Edits to a minibinder against ribosomal protein uS5

Target, small ribosomal subunit protein uS5 from unclassified Chlamydiota: MKEKESSNKSEVQEKVLYVNRCAKVVKGGRRFSFSALVLVGDGKGGVGLGFAKANEVQDAIRKAVDEGRKKFYRFELFEHTIPHDTCAKHDGATVLIKSAPAGTGIIAGSHVRSLLEMTGVKDVVAKNLAGNNPGNQVRATLKALLKLQNRNHKLALRGQNGIIVSA

Starting binder, 63 residues: DSEFERQRKEAYQQMMEAAKKGDEQGVIKAFVKHLDENAVSPEQMEVYIEQLEKALDYYDKNQ

Structure prediction before any mutation:
Amino acid sequence: MKEKESSNKSEVQEKVLYVNRCAKVVKGGRRFSFSALVLVGDGKGGVGLGFAKANEVQDAIRKAVDEGRKKFYRFELFEHTIPHDTCAKHDGATVLIKSAPAGTGIIAGSHVRSLLEMTGVKDVVAKNLAGNNPGNQVRATLKALLKLQNRNHKLALRGQNGIIVSA
Amino acid sequence: DSEFERQRKEAYQQMMEAAKKGDEQGVIKAFVKHLDENAVSPEQMEVYIEQLEKALDYYDKNQ
């Protein structure tokens, strides 16, 4: 939740997925720290995922947001859905993302749905095929999204070759 | 403001209920839940963080 209020408020959204408090064993007892997992997204096919630790929860969240903004990935949507089905794994989690017709909405578990909402996609179905760790599910979902290939991009490359030859 | 005050009180009540039951994860989940459900300004975020810290302090002192 930074004051980084741009001239376009809907440009980048931030959402805290979870926070954990961690204990450190030190001389003299226990000390606490916090970890946070945060999503950032622009609603235009761009998303980032950040994870950070700090001694105070506010700092963990701020650092995680900064990481998500730096490690920001982009993929192309197809109208209001994705161009094709995709699947990926991360540390025991397996997520399948399927395109869906208009009006379906986003059908997914809470953390995966949060990531998909950040992308700006309107109609998809995500299935959790394996694993129950939310962080790994979100990471698997991001990997699956990064596999998307836009059909129009492929057609443009073929058309460019054809146009050049005929000229 | 009165809607934020109501939401803030609900969040704190949920955090303290978890703390009184010895449920550390419940305290933190209540905090995150209320961040997710509300449009939260930076000033409002600081209030929720102060409440989280108070609830965790209570939990730590009563283990």

The target site comprised strand residues Lys15 through Arg21, Phe32 and Phe34, and helical residues Val57, Gln58 and Ile61. The binder met it with its second and third helices. Each mutant was built on the parent, the best binder so far, and compared with it. All structures and outcomes here were computed, and none was measured.

Mutant 1. With glutamate in place of Asp36 and methionine in place of Tyr59, predicted binding went down sharply. The longer acid still touched target Lys15 but lost the salt bridge, while position 59 only grazed target Arg21 either way. Binder Ile28 also left that arginine, though Leu35 reached target Val16.

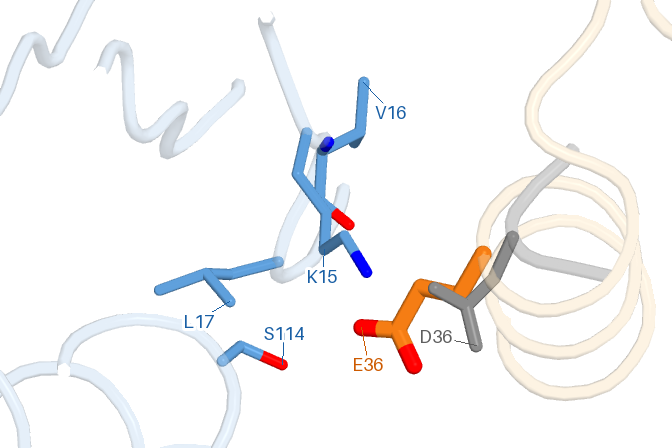
Glutamate in place of Asp36 near target Lys15 and Val16, with the old side chain gray, the new orange and target residues blue. Only one of the repeated predictions is pictured each time, with dashes for its possible hydrogen bonds; a bond that most other predictions lack is treated as absent in the text.

Mutant 2. Carrying tyrosine in place of Met45 and aspartate in place of Ile49, this mutant badly underperformed the parent in the prediction. No reliable binding position emerged. Met45 had made no lasting contact, but Ile49 had rested on target Val57 and Gln58, where burying a charge was plausibly costly.

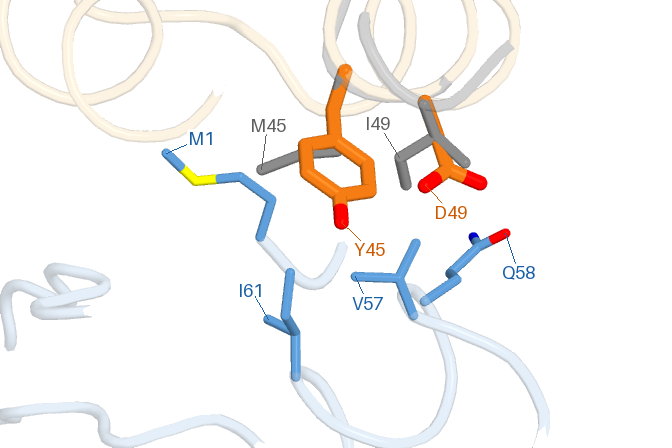
Tyrosine and aspartate in place of Met45 and Ile49, overlaid on the parent's pose near target Val57, Gln58 and Ile61.

Mutant 3. Phenylalanine in place of both Met45 and Leu56 made predicted binding weaker. Phe45 gained contact with target Gln58 and Ile61, and Phe56 kept target Arg21 and Phe34. However, binder Val32 lost target Tyr18 and Val19, and Ile28 lost Arg21, suggesting that bulk on the third helix unseated the second.

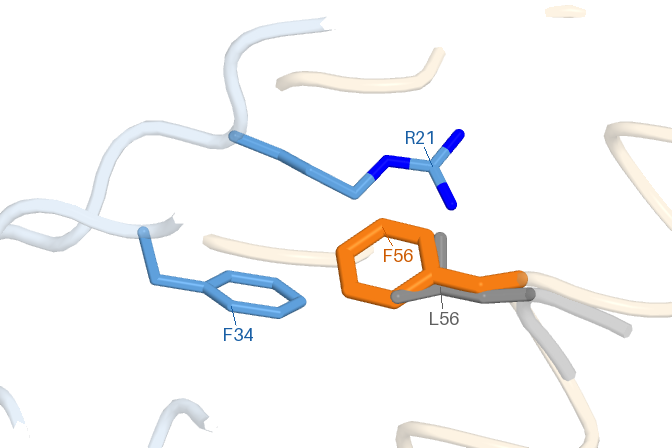
Phenylalanine in place of Leu56, beside target Arg21 and Phe34.

Mutant 4. For alanine in place of Ile28 and histidine in place of Ile49, the computed result was a large loss. The binder could not be placed with confidence. The isoleucines had covered target Val19 and Arg21, and Val57 and Gln58, respectively, so both patches probably lost nonpolar cover.

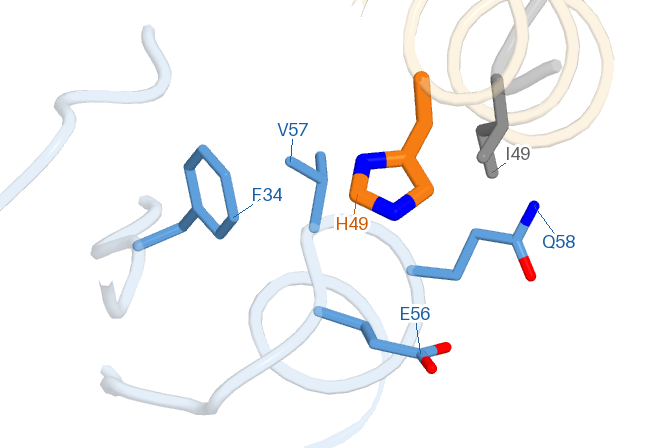
Histidine in place of Ile49, near target Val57 and Gln58.

Mutant 5. Leucine in place of Ile28 was predicted to bind more tightly, and this mutant became the parent. The side chain stayed on target Val19 and exchanged Arg21 for Asn20. Moving the branch one carbon farther from the backbone may have fitted the strand better without sacrificing hydrophobicity.

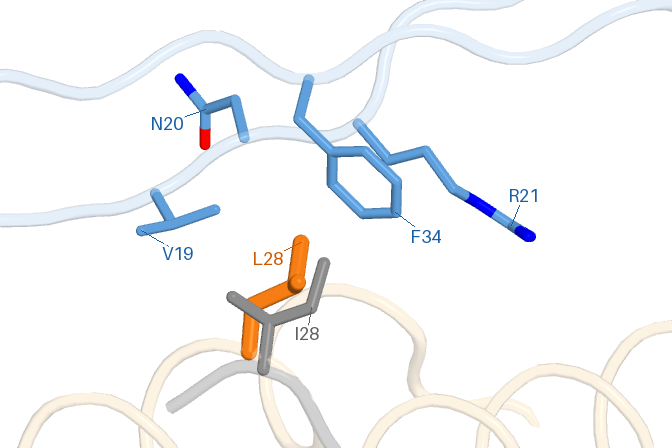
Leucine in place of Ile28, near target Val19, Asn20 and Arg21.

Mutant 6. With tryptophan in place of both Leu28 and Leu52, modelled binding fell steeply. No dependable complex formed. The leucines had lain against target Val19 and Asn20, and against Val57, and there may have been too little room for two large rings.

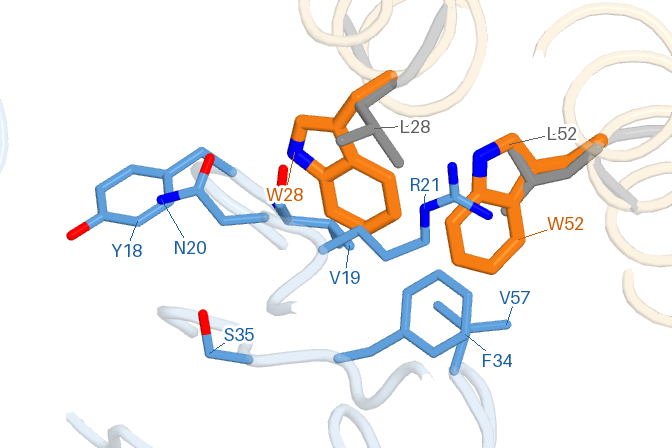
Tryptophans in place of Leu28 and Leu52, overlaid on the parent's pose near target Val19, Asn20 and Val57.

Mutant 7. Tryptophan in place of Glu24, with alanine in place of Leu35, ranked far below the parent in predicted binding. The placement became uncertain. The pair removed both an acid that had bridged to target Arg21 and a leucine that had touched target Val16, and either could have mattered.

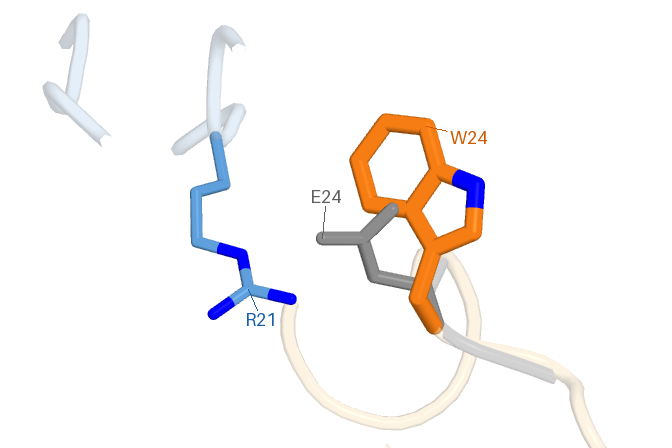
Tryptophan in place of Glu24, overlaid on the parent's pose beside target Arg21.

Mutant 8. Serine in place of Asp1 and asparagine in place of Asp36 strengthened predicted binding, and both were carried forward. Position 1 made no stable contact before or after. Asn36 kept the aspartate's contact with target Lys15 and hydrogen bond to the Val16 backbone, but packed less against Val16. A neutral amide may have suited that backbone, though the contacts did not clearly explain the gain.

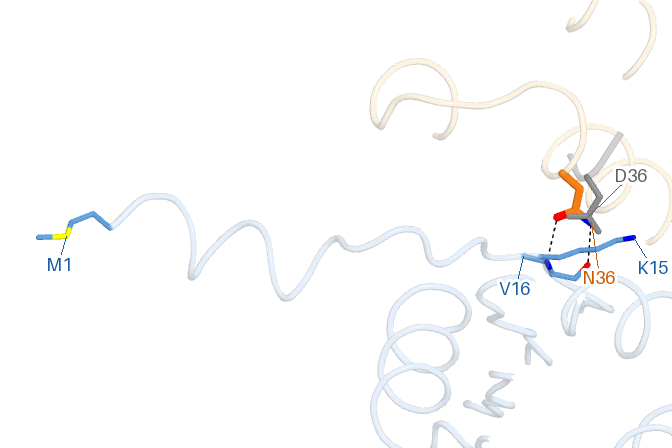
Asparagine in place of Asp36, near target Lys15 and Val16.

Mutant 9. Tyrosine in place of Glu24 and glutamate in place of Asp60 gave a heavy computed loss. No convincing arrangement was found. Both original acids had paired with target Arg21, so one charge was removed and the other perhaps pushed out of position.

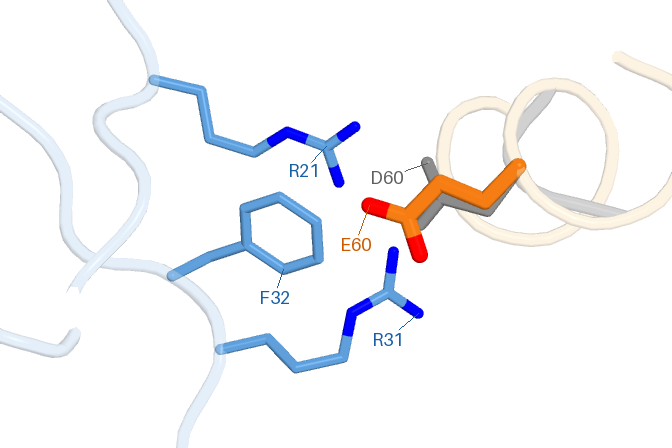
Glutamate in place of Asp60, overlaid on the parent's pose near target Arg21 and Phe32.

Mutant 10. Aspartate in place of Glu24 and leucine in place of Val32 looked far looser in the prediction. Leu32 retained the valine's contacts with target Val16, Tyr18 and Val19. Asp24 lost the salt bridge to target Arg21, probably because it was one carbon too short.

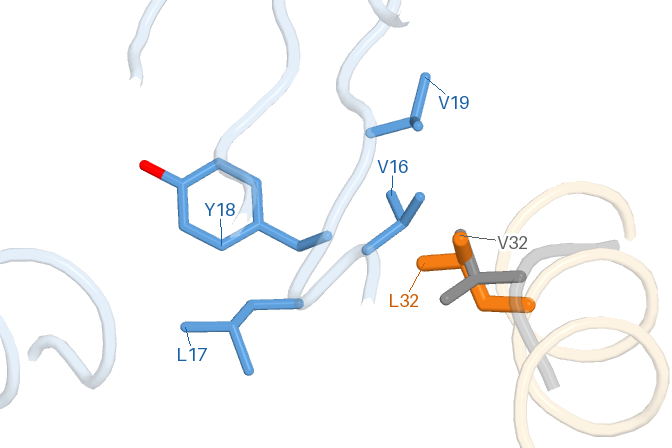
Leucine in place of Val32, near target Val16, Tyr18 and Val19.

Mutant 11. With aspartate in place of both Leu56 and Tyr59, predicted binding dropped a long way. The binder found no secure position. Tyr59 had only brushed target Arg21, but Leu56 had packed against Arg21 and Phe34, and a small acid was likely a poor partner for the aromatic ring.

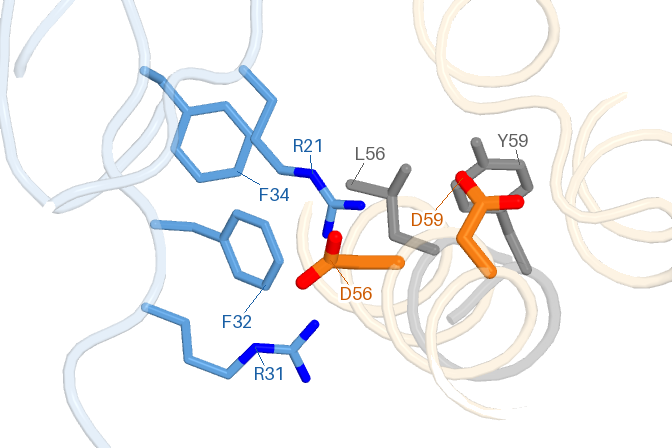
Aspartates in place of Leu56 and Tyr59, overlaid on the parent's pose near target Arg21 and Phe34.

Mutant 12. Aspartate in place of Leu56, now with tryptophan in place of Asp60, fell well short of the parent's modelled binding. Asp56 took over the salt bridge to target Arg21 but abandoned Phe34. Trp60 touched target Val25 and Phe32, and binder Leu28 reached Arg21. These new contacts apparently did not replace the original arrangement.

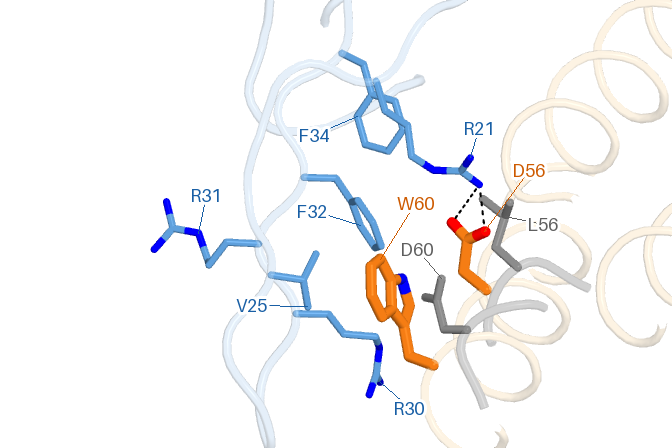
Aspartate and tryptophan in place of Leu56 and Asp60, near target Arg21, Val25, Phe32 and Phe34.

Mutant 13. Lysine in place of Glu24 weakened predicted binding. The salt bridge to target Arg21 gave way to a glancing contact, as expected between like charges. This lone edit supported the value of an acid here.

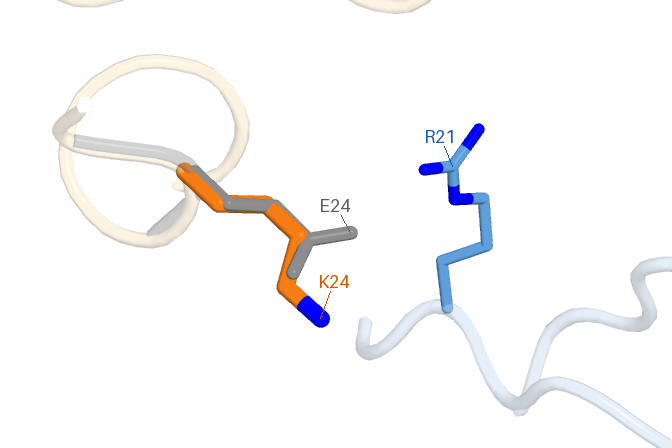
Lysine in place of Glu24, beside target Arg21.

Mutant 14. For tryptophan in place of Asn36 and arginine in place of Leu56, the prediction was a major loss. No trustworthy pose remained. The edits removed the amide that had bonded to the target's Val16 backbone and put a positive charge where leucine had met target Arg21 and Phe34.

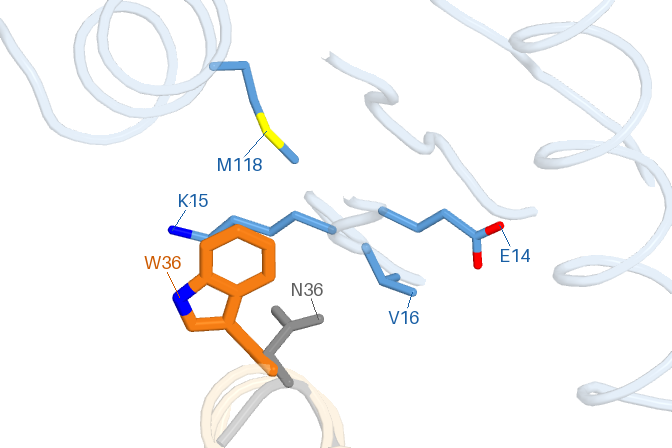
Tryptophan in place of Asn36, overlaid on the parent's pose near target Lys15 and Val16.

Mutant 15. Serine in place of Asn36 and arginine in place of Tyr59 were computed to loosen binding. The binder shifted. Ser36 lost target Lys15 and bonded through its backbone to target Val16 and Ser114, while binder Leu35 gained Val16. Arg59 made no lasting contact, possibly repelled by target Arg21.

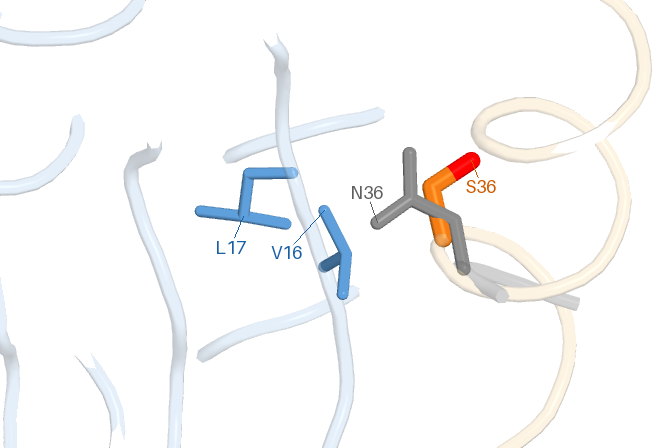
Serine in place of Asn36 near target Val16 and Leu17, with the parent overlaid on the new pose.

Mutant 16. With tyrosine in place of Asp60, predicted binding went down markedly. The ring touched target Arg30 and Phe32, but offered Arg21 only a hydrogen bond instead of a salt bridge. Binder Leu56 lost target Arg21 and Ile49 lost Val57, although Leu35 gained Val16. The small acid had apparently helped seat the third helix.

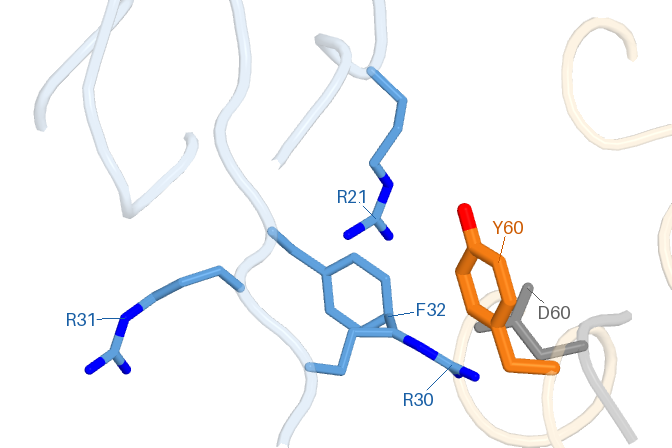
Tyrosine in place of Asp60, near target Arg21, Arg30 and Phe32.

Mutant 17. Isoleucine in place of Leu56 underperformed the parent in modelled binding. Both side chains contacted target Arg21 and Phe34, so the contacts left the loss unexplained. Branching nearer the backbone may have fitted less well.

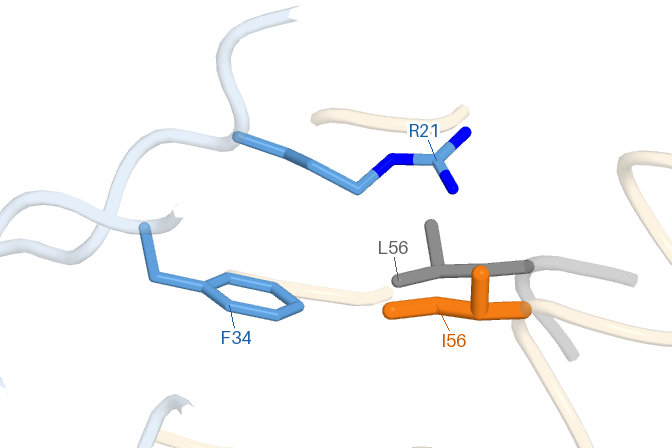
Isoleucine in place of Leu56, beside target Arg21 and Phe34.

Mutant 18. Arginine in place of Glu46 and tyrosine in place of Ile49 made predicted binding stronger, and both were kept. Position 46 had no persistent contact in either form. Tyr49 stayed on target Val57 and Gln58, perhaps covering them more broadly, but its share could not be separated from the charge reversal at 46.

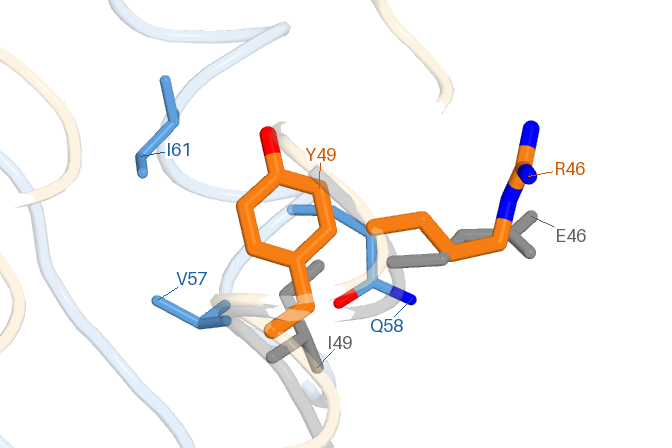
Arginine and tyrosine in place of Glu46 and Ile49, near target Val57, Gln58 and Ile61.

Mutant 18 was the best design overall, carrying Ser1, Leu28, Asn36, Arg46 and Tyr49. It had a confidently modelled interface and was predicted to bind far better than the start.

Final binder: SSEFERQRKEAYQQMMEAAKKGDEQGVLKAFVKHLNENAVSPEQMRVYYEQLEKALDYYDKNQ

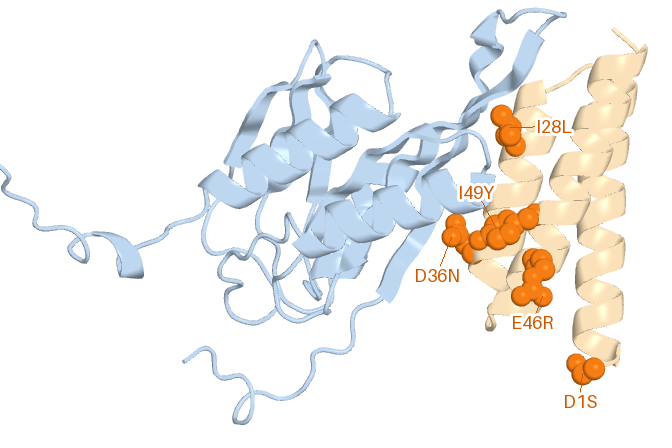
The final complex, with the target pale blue, the binder pale orange and side chains changed from the start as orange spheres.

The predictions favored two acids on target Arg21: a long glutamate at binder position 24 and a short aspartate at 60, which also touched target Phe32. They favored leucine at 28 against target Val19 and Asn20, and at 56 against target Arg21 and Phe34, where even isoleucine did worse. Binder Val32 covered target Val16, Tyr18 and Val19, and Asn36 supplied a hydrogen bond to the Val16 backbone. On the target helix, binder Leu52, Tyr49 and the unedited Phe31 surrounded Val57, with Tyr49 also reaching Gln58 and Phe31 reaching Ile61.

The clearest things to avoid, in these predictions, were a positive charge at binder position 24 and trading the acid at 60 for a ring. On the weaker evidence of paired edits, the models also disfavored charges at 56, aspartate or histidine at 49, and tryptophan at 24, 28, 36 or 52.